# Side-chain swaps in a minibinder against UPF0234 protein C0617_11405

The target is the bacterial UPF0234 protein C0617_11405.

Target sequence: MPSFDIVSKADMQEVDNAVNQTSKEIAQRYDFKGTHNEIALEEDSILLLGADDYKLDAMIDVLKGKLVRRSVSPKCLDFGKKEPASGGAVRQRVAIVQGVSKEKGKEIVKIVKETKIKVQAQIMEDQVRVTGKKIDDLQEVMGLLKKKDLGIELQFVNMRS

Starting binder sequence: SEREWAENVFPNSQGAKDPKEARAYLRIMRRRARENPGSRLLRRYVRKAARLYREKVRAEAAR

Co-folded model of the target and the binder:
């Protein structure tokens, strides 16, 4: 039966490259001089350590710019709570969204159902599978989903006939 | 200075909330040590951060 998968994957090599470029920029910028600011990627999470709240936010702005230049949507960033760190510093963990969350999966299923197109959407662990009898119906649903702003970046993969 | 940097950054390793955060600080320390390969001070801080990371891993596994 024809189907495709809806996934959300960030290119982690490009994320790591963007983090490294951010670290290099803050090391040489005058407005960071004399303060201790750090950024590091660990698995699917970015740790930011800013000398203060302003410096931390400035690092995020730099990071977003580097991500855009590398064709990585900043929508993949899930910002954690800002927390106090040693010496009056501020730390923040930023998760990289890998996969479609249960909450977003439910939202996608609802949108698909509201189209009244004869397809079925099934939430799988970290993706949504859309199945139907007609490839034209699948392509129509895909087109409608591409137009929606769901707040995360989606890819449509594994088209099967 | 490398001492000033280490004294401002390293205490955060002690305050790491979980193994992932502790490992992020270890990665920061290792990067700094690689940029300053002759520094015995930074190599010592890398060892301290690695010990703290292992302690966090053990504590997590014991729950």
């Amino acid at each position: 039966m024809p189907s495709f998968d809806i996934v959300s994957k960030a290119d982690m090599q490009e994320v790591d490259n963007a983090v490294n470029q951010t670290s290099k920029e803050i090391a040489q910028r005058y407005d960071f001089k004399g303060t201790h600011n750090e950024i590091a990627l660990e698995e699917d999470s970015i740790l930011l350590l800013g000398a203060d709240d302003y410096k931390l936010d400035a690092m995020i702005d730099v990071l977003k710019g580097k991500l855009v230049r590398r064709s990585v949507s900043p929508k993949c960033l899930d910002f954690g709570k800002k927390e106090p760190a040693s010496g009056g510093a501020v730390r923040q963990r930023v998760a990289i969204v890998q996969g479609v969350s249960k909450e977003k999966g439910k939202e996608i299923v609802k949108i698909v159902k509201e189209t009244k197109i004869k397809v079925q959407a099934q939430i799988m662990e970290d993706q949504v599978r859309v199945t139907g009898k007609k490839i034209d119906d699948l392509q129509e649903v895909m087109g409608l989903l591409k137009k929606k702003d769901l707040g995360i970046e989606l890819q449509f993969v594994n088209m099967r006939s | 200075s490398e001492r000033e940097w280490a004294e401002n950054v390293f205490p955060n390793s002690q305050g790491a909330k979980d193994p992932k955060e502790a490992r992020a600080y270890l990665r920061i320390m290792r990067r700094r040590a690689r940029e300053n390969p002759g520094s015995r001070l930074l190599r010592r801080y890398v060892r301290k951060a690695a010990r703290l990371y292992r302690e966090k891993v053990r504590a997590e596994a014991a729950r």

Every structure and binding outcome here is a computational prediction, with no assay behind it.

## K17P/K20V

The binder's Lys17, in a loop, forms a salt bridge with target Glu83 but sits near the like-charged Arg91. Its Lys20, on helix 2, touches target Glu42 and pairs with Glu43 and Asp44. How does K17P/K20V alter the interaction?

Prediction: It is greatly diminished, and the starting design stays. No reliable bound structure emerges, perhaps because both swaps remove charges facing acidic residues.

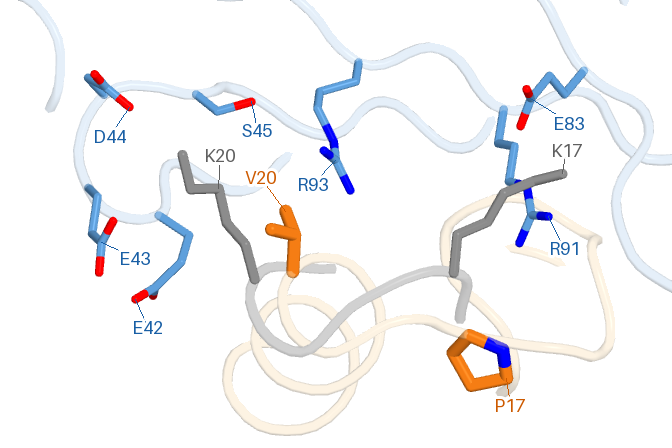
K17P/K20V overlaid on the earlier pose, with old side chains gray, new ones orange, and target residues, including Glu43, Asp44 and Glu83, blue. Throughout, dashed lines are the polar contacts of just the one model drawn; only those that persist from model to model count as bonds in the text.

## N8F/K17P

Asn8, on binder helix 1, rests against target His36, while binder Lys17 pairs with target Glu83. Does N8F/K17P bring stronger binding than the starting design?

Prediction: No, binding weakens sharply, and the mutant cannot be placed with confidence. Suspicion falls on the recurring K17P, though neither mutant isolates it.

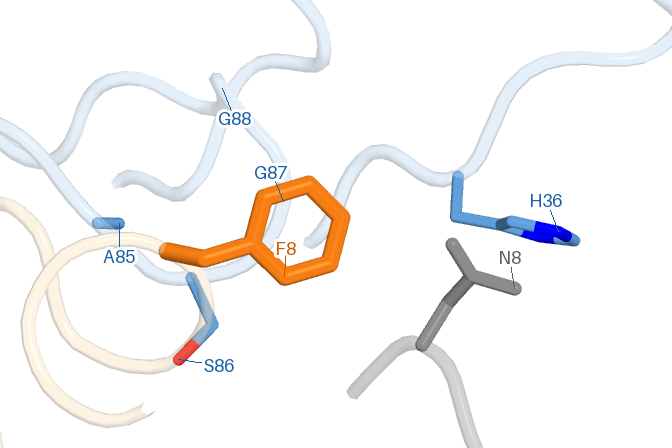
N8F overlaid on the earlier pose, near target His36 and Ser86.

## K20V

Here only binder Lys20, the partner of target Glu43 and Asp44, changes. Is K20V harmful or helpful to the complex?

Prediction: Very harmful, leaving no dependable docking. The starting design seems to rely on salt bridges that valine cannot make.

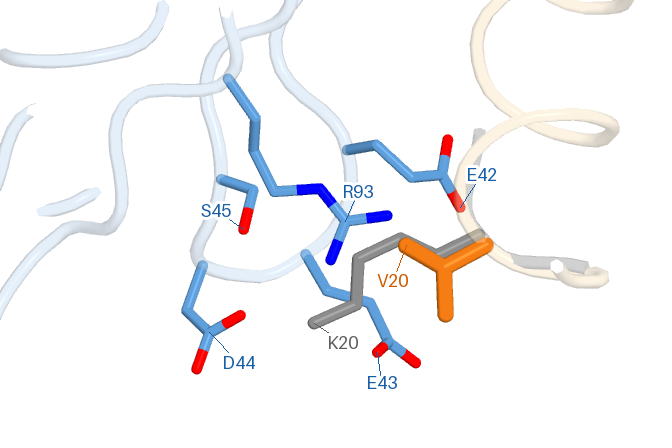
K20V beside target Glu42, Glu43 and Asp44.

## R27K

Arg27, on binder helix 2, hydrogen-bonds to the backbone of target Leu41. How does R27K alter the interaction?

Prediction: It is enhanced, making this the best design so far. Lysine keeps both the charge and the backbone bond, so the contacts do not explain the gain.

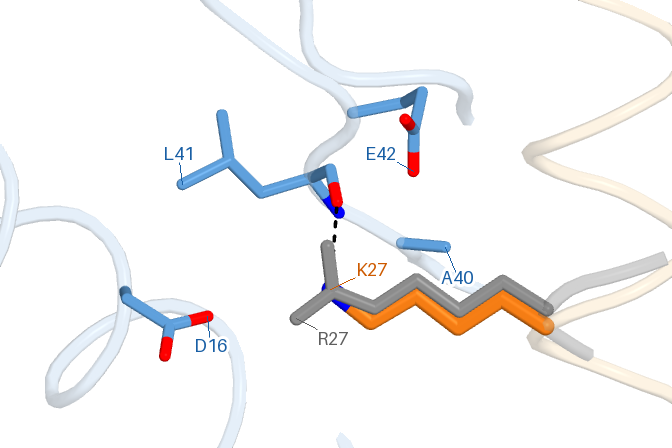
R27K beside target Leu41 and Glu42.

## N8F/P11A

On binder helix 1, Asn8 touches target His36 and Pro11 lies against target Ser86. Does N8F/P11A strengthen binding over the best design so far?

Prediction: Yes, stronger binding is expected, and both swaps carry forward. Phe8 reaches target His36, Leu49 and Ala89, while Ala11 only grazes target Ser86. Binder Glu21 gains a salt bridge to target Arg93, and binder Val9 loses touch with target Leu49. The ring may cover a hydrophobic patch, and removing proline may steady the helix, but their contributions cannot be separated.

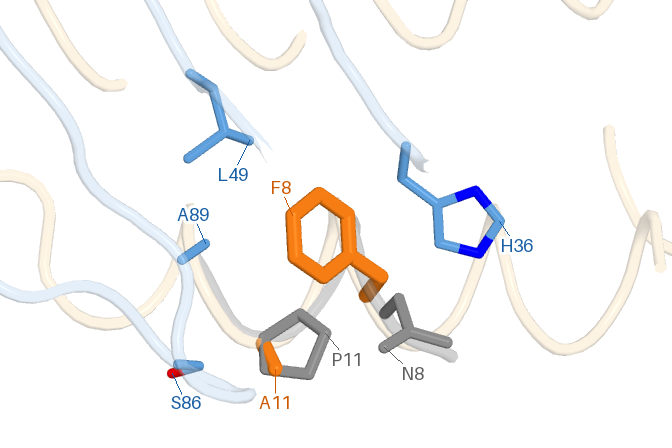
N8F/P11A with target His36, Leu49, Ser86 and Ala89.

## R44E

Arg44, on binder helix 3, has no lasting contact with the target. Is reversing its charge with R44E harmful or helpful?

Prediction: Neither; it is roughly neutral and is not kept. Glutamate also stays clear of the target, which probably explains the indifference.

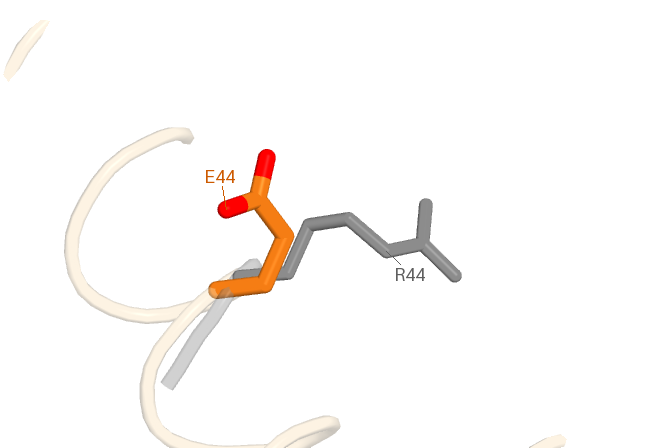
R44E, with no target residue close enough to draw.

## L52V

Binder Leu52 also sits on helix 3, off the interface. How does L52V alter the interaction?

Prediction: It is essentially unaltered, and leucine stays. The smaller valine finds no target partner either.

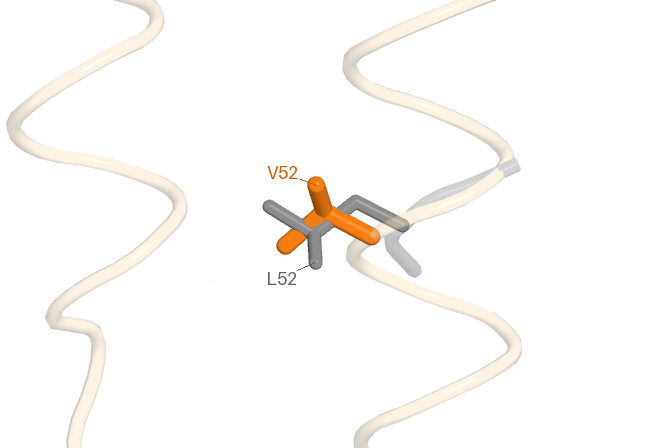
L52V, with no target residue within drawing range.

## A11L/K20V/R51A

Binder Ala11 grazes target Ser86. Binder Lys20 touches target Glu42 and pairs with Glu43 and Asp44, but now also lies near the target's positive Arg93. Arg51, on binder helix 3, makes no steady contact. Does A11L/K20V/R51A bring stronger binding?

Prediction: Yes, modelled binding strengthens, and all three swaps carry forward. Leu11 settles against target Ser86, and Val20 against target Glu42 and Arg93. Binder Lys27 gains a salt bridge to target Glu42, while binder Gly15 loses its backbone bond to target Arg91.

K20V alone is very harmful in the starting design, so context matters. Better packing from helix 1 may make the lysine's salt bridges dispensable, while valine avoids repelling target Arg93. No single swap can be credited.

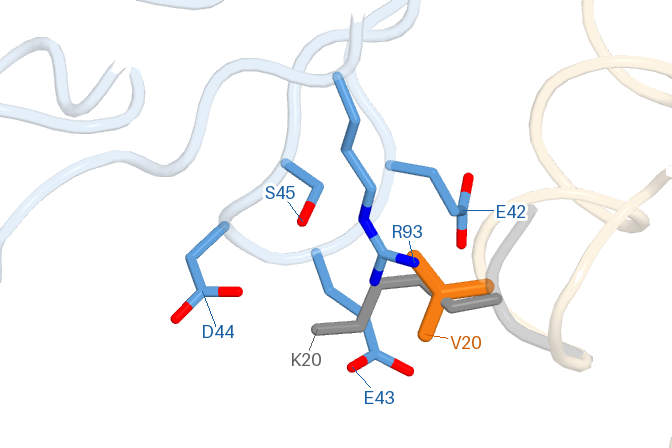
K20V among target Glu42, Glu43, Asp44 and Arg93.

## F8M/N12Q/R31K

Binder Phe8 covers target His36, Leu49 and Ala89. Binder Asn12 touches target Leu49 and hydrogen-bonds to the Ser86 backbone. Binder Arg31 pairs with target Glu38 and bonds to the Ile39 backbone. Is F8M/N12Q/R31K harmful or helpful?

Prediction: Very harmful, with no convincing bound arrangement. Each swap preserves broad chemistry but changes shape or reach, suggesting that geometry matters at one or more of these sites.

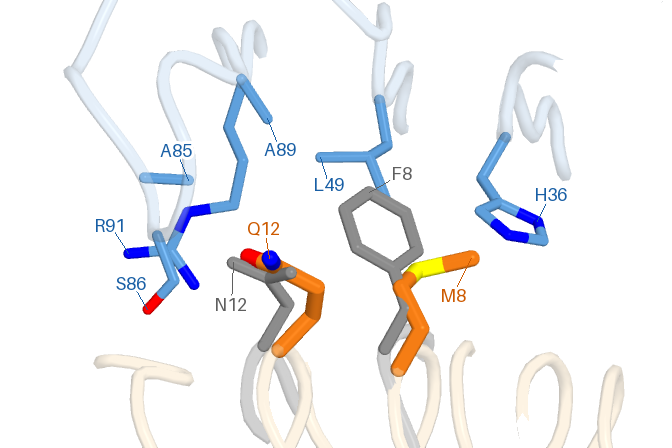
F8M and N12Q near target His36, Leu49 and Ser86.

## V20H

Binder Val20 nestles against target Glu42 and Arg93. How does V20H alter the interaction?

Prediction: It is diminished, so valine stays. His20 instead touches and hydrogen-bonds to target Glu43, which binder Arg23 now pairs with too. However, binder Glu21 loses its salt bridge to target Arg91, as does binder Lys27 to target Glu42. The bulkier ring may unsettle neighboring charge pairs.

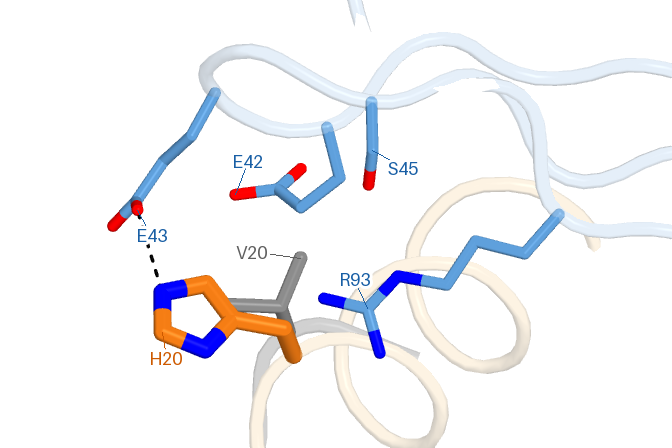
V20H beside target Glu42, Glu43 and Arg93.

## N12K

Asn12, on binder helix 1, lies against target Leu49 and Ser86, bonding to the latter's backbone. Does N12K bring stronger binding?

Prediction: No, binding weakens greatly, and the binder's placement becomes uncertain. Lysine probably cannot reproduce the short amide's hydrogen bond, and it brings positive charge toward target Arg91.

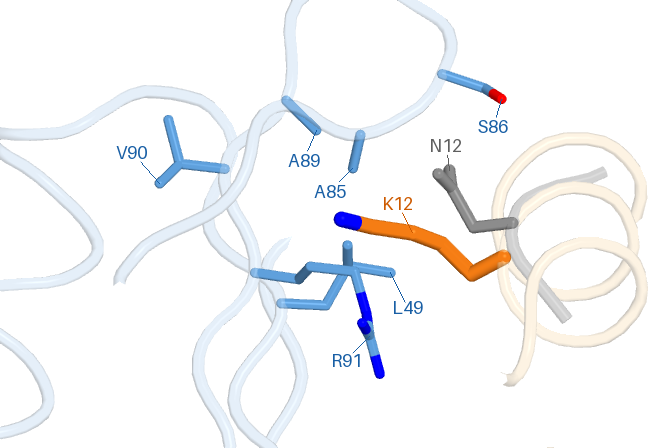
N12K overlaid on the earlier pose, near target Leu49, Ser86 and Arg91.

## R23H/I28L/R32K

Along binder helix 2, Arg23 pairs with target Glu42, Ile28 touches target Glu38 and Ala40, and Arg32 pairs with target Glu38. Is R23H/I28L/R32K harmful or helpful?

Prediction: Very harmful. His23 trades the salt bridge for a hydrogen bond, Leu28 keeps the same partners, and Lys32 disengages. Binder Arg31 also loses its bond to the target's Ile39 backbone. Poorer charge pairing along this acidic strand is a plausible cause.

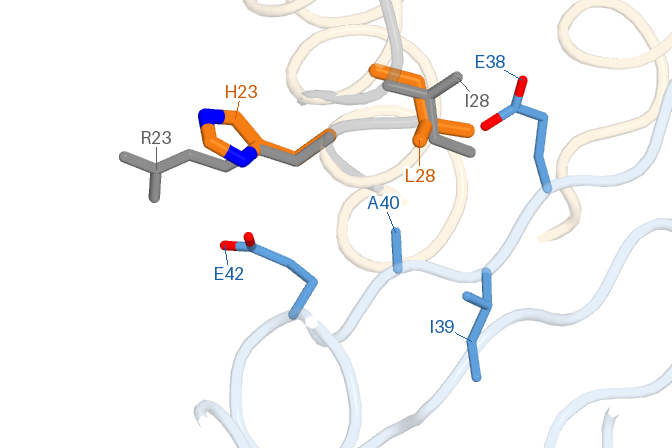
R23H and I28L with target Glu38, Ala40 and Glu42.

## F8Y

Binder Phe8 lies across target His36, Leu49 and Ala89. How does adding a hydroxyl with F8Y alter the interaction?

Prediction: It remains about the same, and phenylalanine stays. Tyr8 keeps those contacts and adds a hydrogen bond to the target's His36 backbone. That bond may only repay the cost of pulling the hydroxyl out of water.

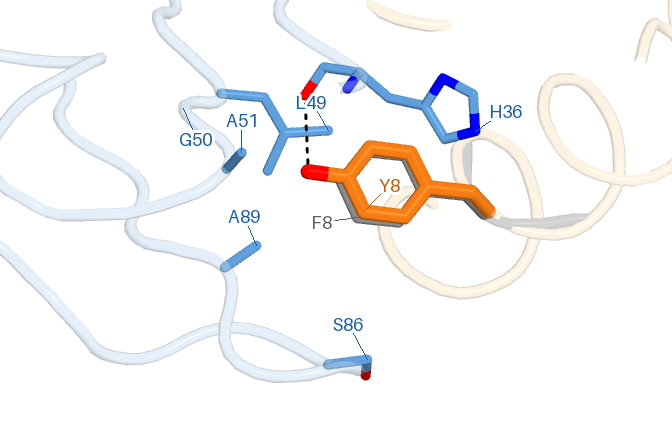
F8Y with target His36, Leu49 and Ala89.

## R23G/K27E/R31N

Binder Arg23 and Lys27 pair with target Glu42, and binder Arg31 with target Glu38. Lys27 and Arg31 also bond to the target's backbone. Does R23G/K27E/R31N bring stronger binding?

Prediction: No, binding weakens drastically, and no trustworthy complex is found. Stripping these positive charges and putting a negative one beside target Glu42 likely turns attraction into repulsion. Glycine may also loosen the helix.

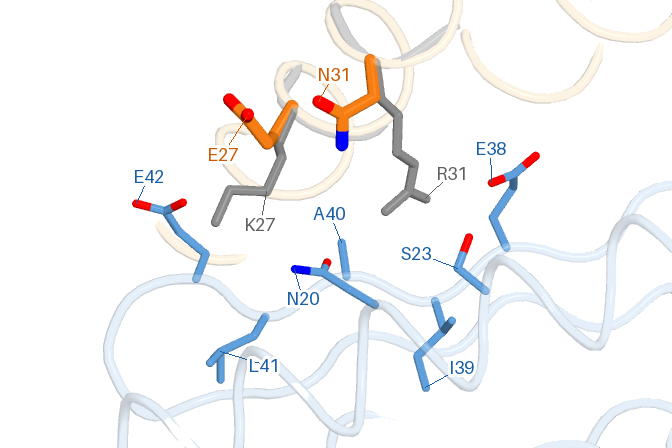
K27E and R31N overlaid on the earlier pose, along target Glu38 through Glu42.

## S1L/N12L

The binder's terminal Ser1 just brushes target His36, while its Asn12 bonds to the target's Ser86 backbone. Is S1L/N12L harmful or helpful?

Prediction: Very harmful, leaving the binding mode unresolved. Leucine is close to asparagine in size, but its side chain cannot hydrogen-bond. That reading fits N12K, though S1L may contribute.

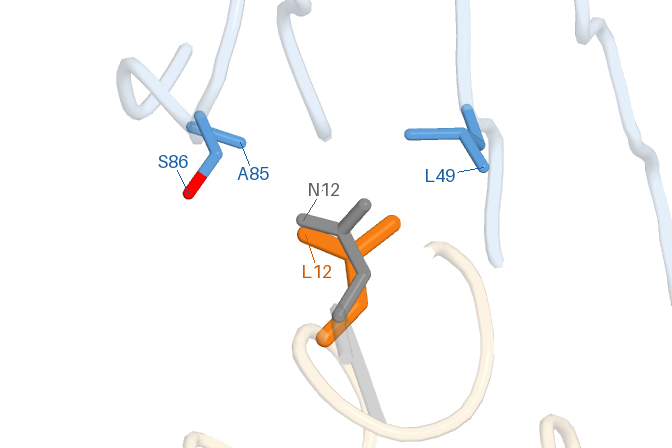
N12L near target Leu49, Ala85 and Ser86.

## L11P/Y25F/K27R

Binder Leu11 touches target Ser86, binder Tyr25 rests on target Leu47, and binder Lys27 engages target Leu41 and Glu42. How does L11P/Y25F/K27R alter the interaction?

Prediction: It is greatly diminished. Pro11 only skims target Ser86, although Phe25 and Arg27 keep the old contacts and Arg27 adds a salt bridge to target Asp16. The contacts explain little of so large a drop. Proline may distort helix 1, and K27R undoes an earlier gain.

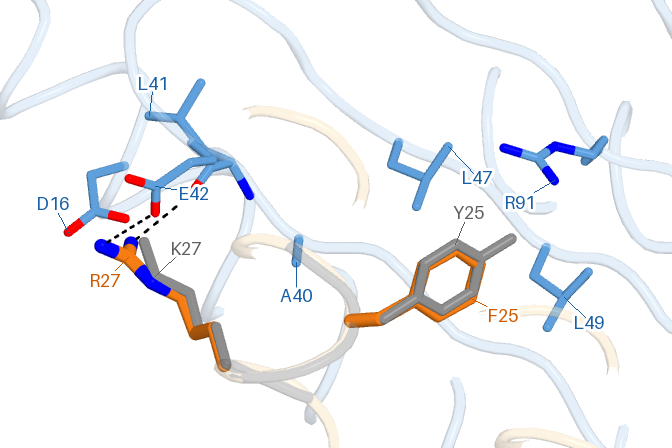
Y25F and K27R with target Asp16, Leu41, Glu42 and Leu47.

## L11I/N12P/E21A

Binder Leu11 and Asn12 both meet target Ser86, and binder Glu21 pairs with target Arg91 and Arg93. Does L11I/N12P/E21A bring stronger binding?

Prediction: No, binding weakens severely, with no clear docking position. Proline lacks asparagine's side-chain amide and can bend a helix, while alanine cannot pair with arginine. Either could account for the loss.

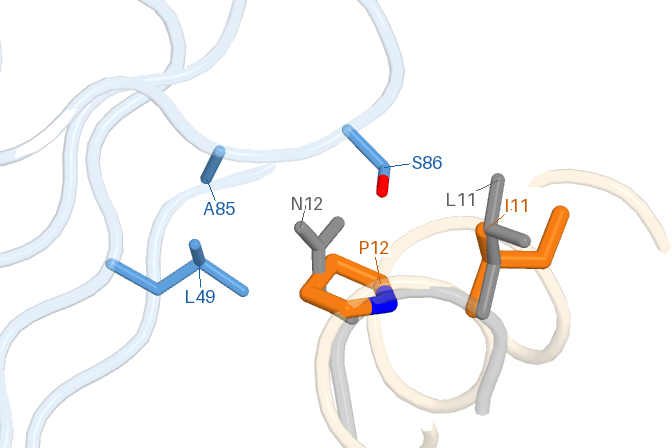
L11I and N12P overlaid on the earlier pose, near target Leu49, Ala85 and Ser86.

## L11R

Binder Leu11 leans on target Ser86. Is L11R harmful or helpful?

Prediction: Neither; it is roughly neutral, and leucine stays. Arg11 makes the same contact, its long hydrocarbon stem perhaps standing in for leucine.

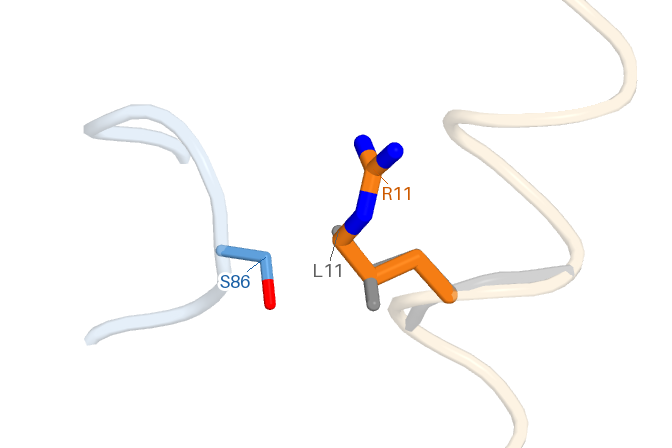
L11R beside target Ser86.

## What this target wants from a binder

The best design overall carries N8F/P11L/K20V/R27K/R51A and is predicted to bind far better than the start, with a confidently modelled interface.

Final binder sequence: SEREWAEFVFLNSQGAKDPVEARAYLKIMRRRARENPGSRLLRRYVRKAAALYREKVRAEAAR

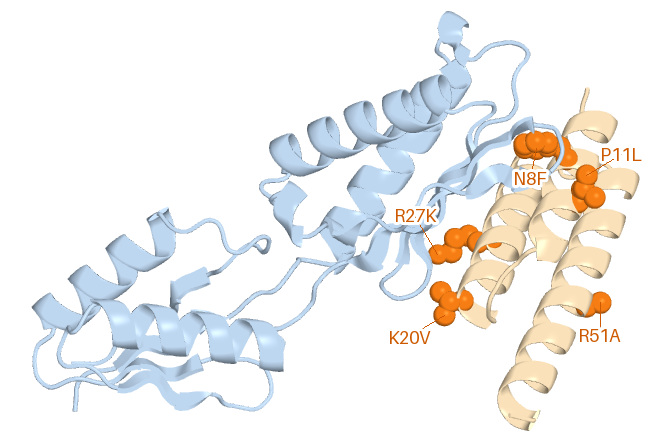
The final complex, with the target pale blue, the binder pale orange, and side chains that differ from the start as orange spheres.

On binder helix 1, the predictions favor an aromatic ring at position 8, phenylalanine or tyrosine, over target His36, Leu49 and Ala89. Position 11 accepts leucine or arginine against target Ser86. Position 12 appears to need asparagine's backbone-binding amide, since every mutant replacing it fares far worse, though only N12K tests it alone.

On binder helix 2, they favor positive side chains at 23, 27, 31 and 32 facing target Glu38 and Glu42, with lysine preferred at 27. The binder's acidic Asp18 and Glu21 complement the target's Arg91 and Arg93 patch. Valine suits position 20 better than histidine, but is favored only alongside the other retained swaps. Binder Trp5, Ala24, Tyr25 and Ile28 supply further packing, though none is tested alone, and the helix 3 positions tried seem to matter little.

The predictions argue against replacing binder Asn12, removing the charges that face the target's acidic strand, or putting proline at binder positions 11, 12 or 17, although the last two cautions rest largely on combined swaps.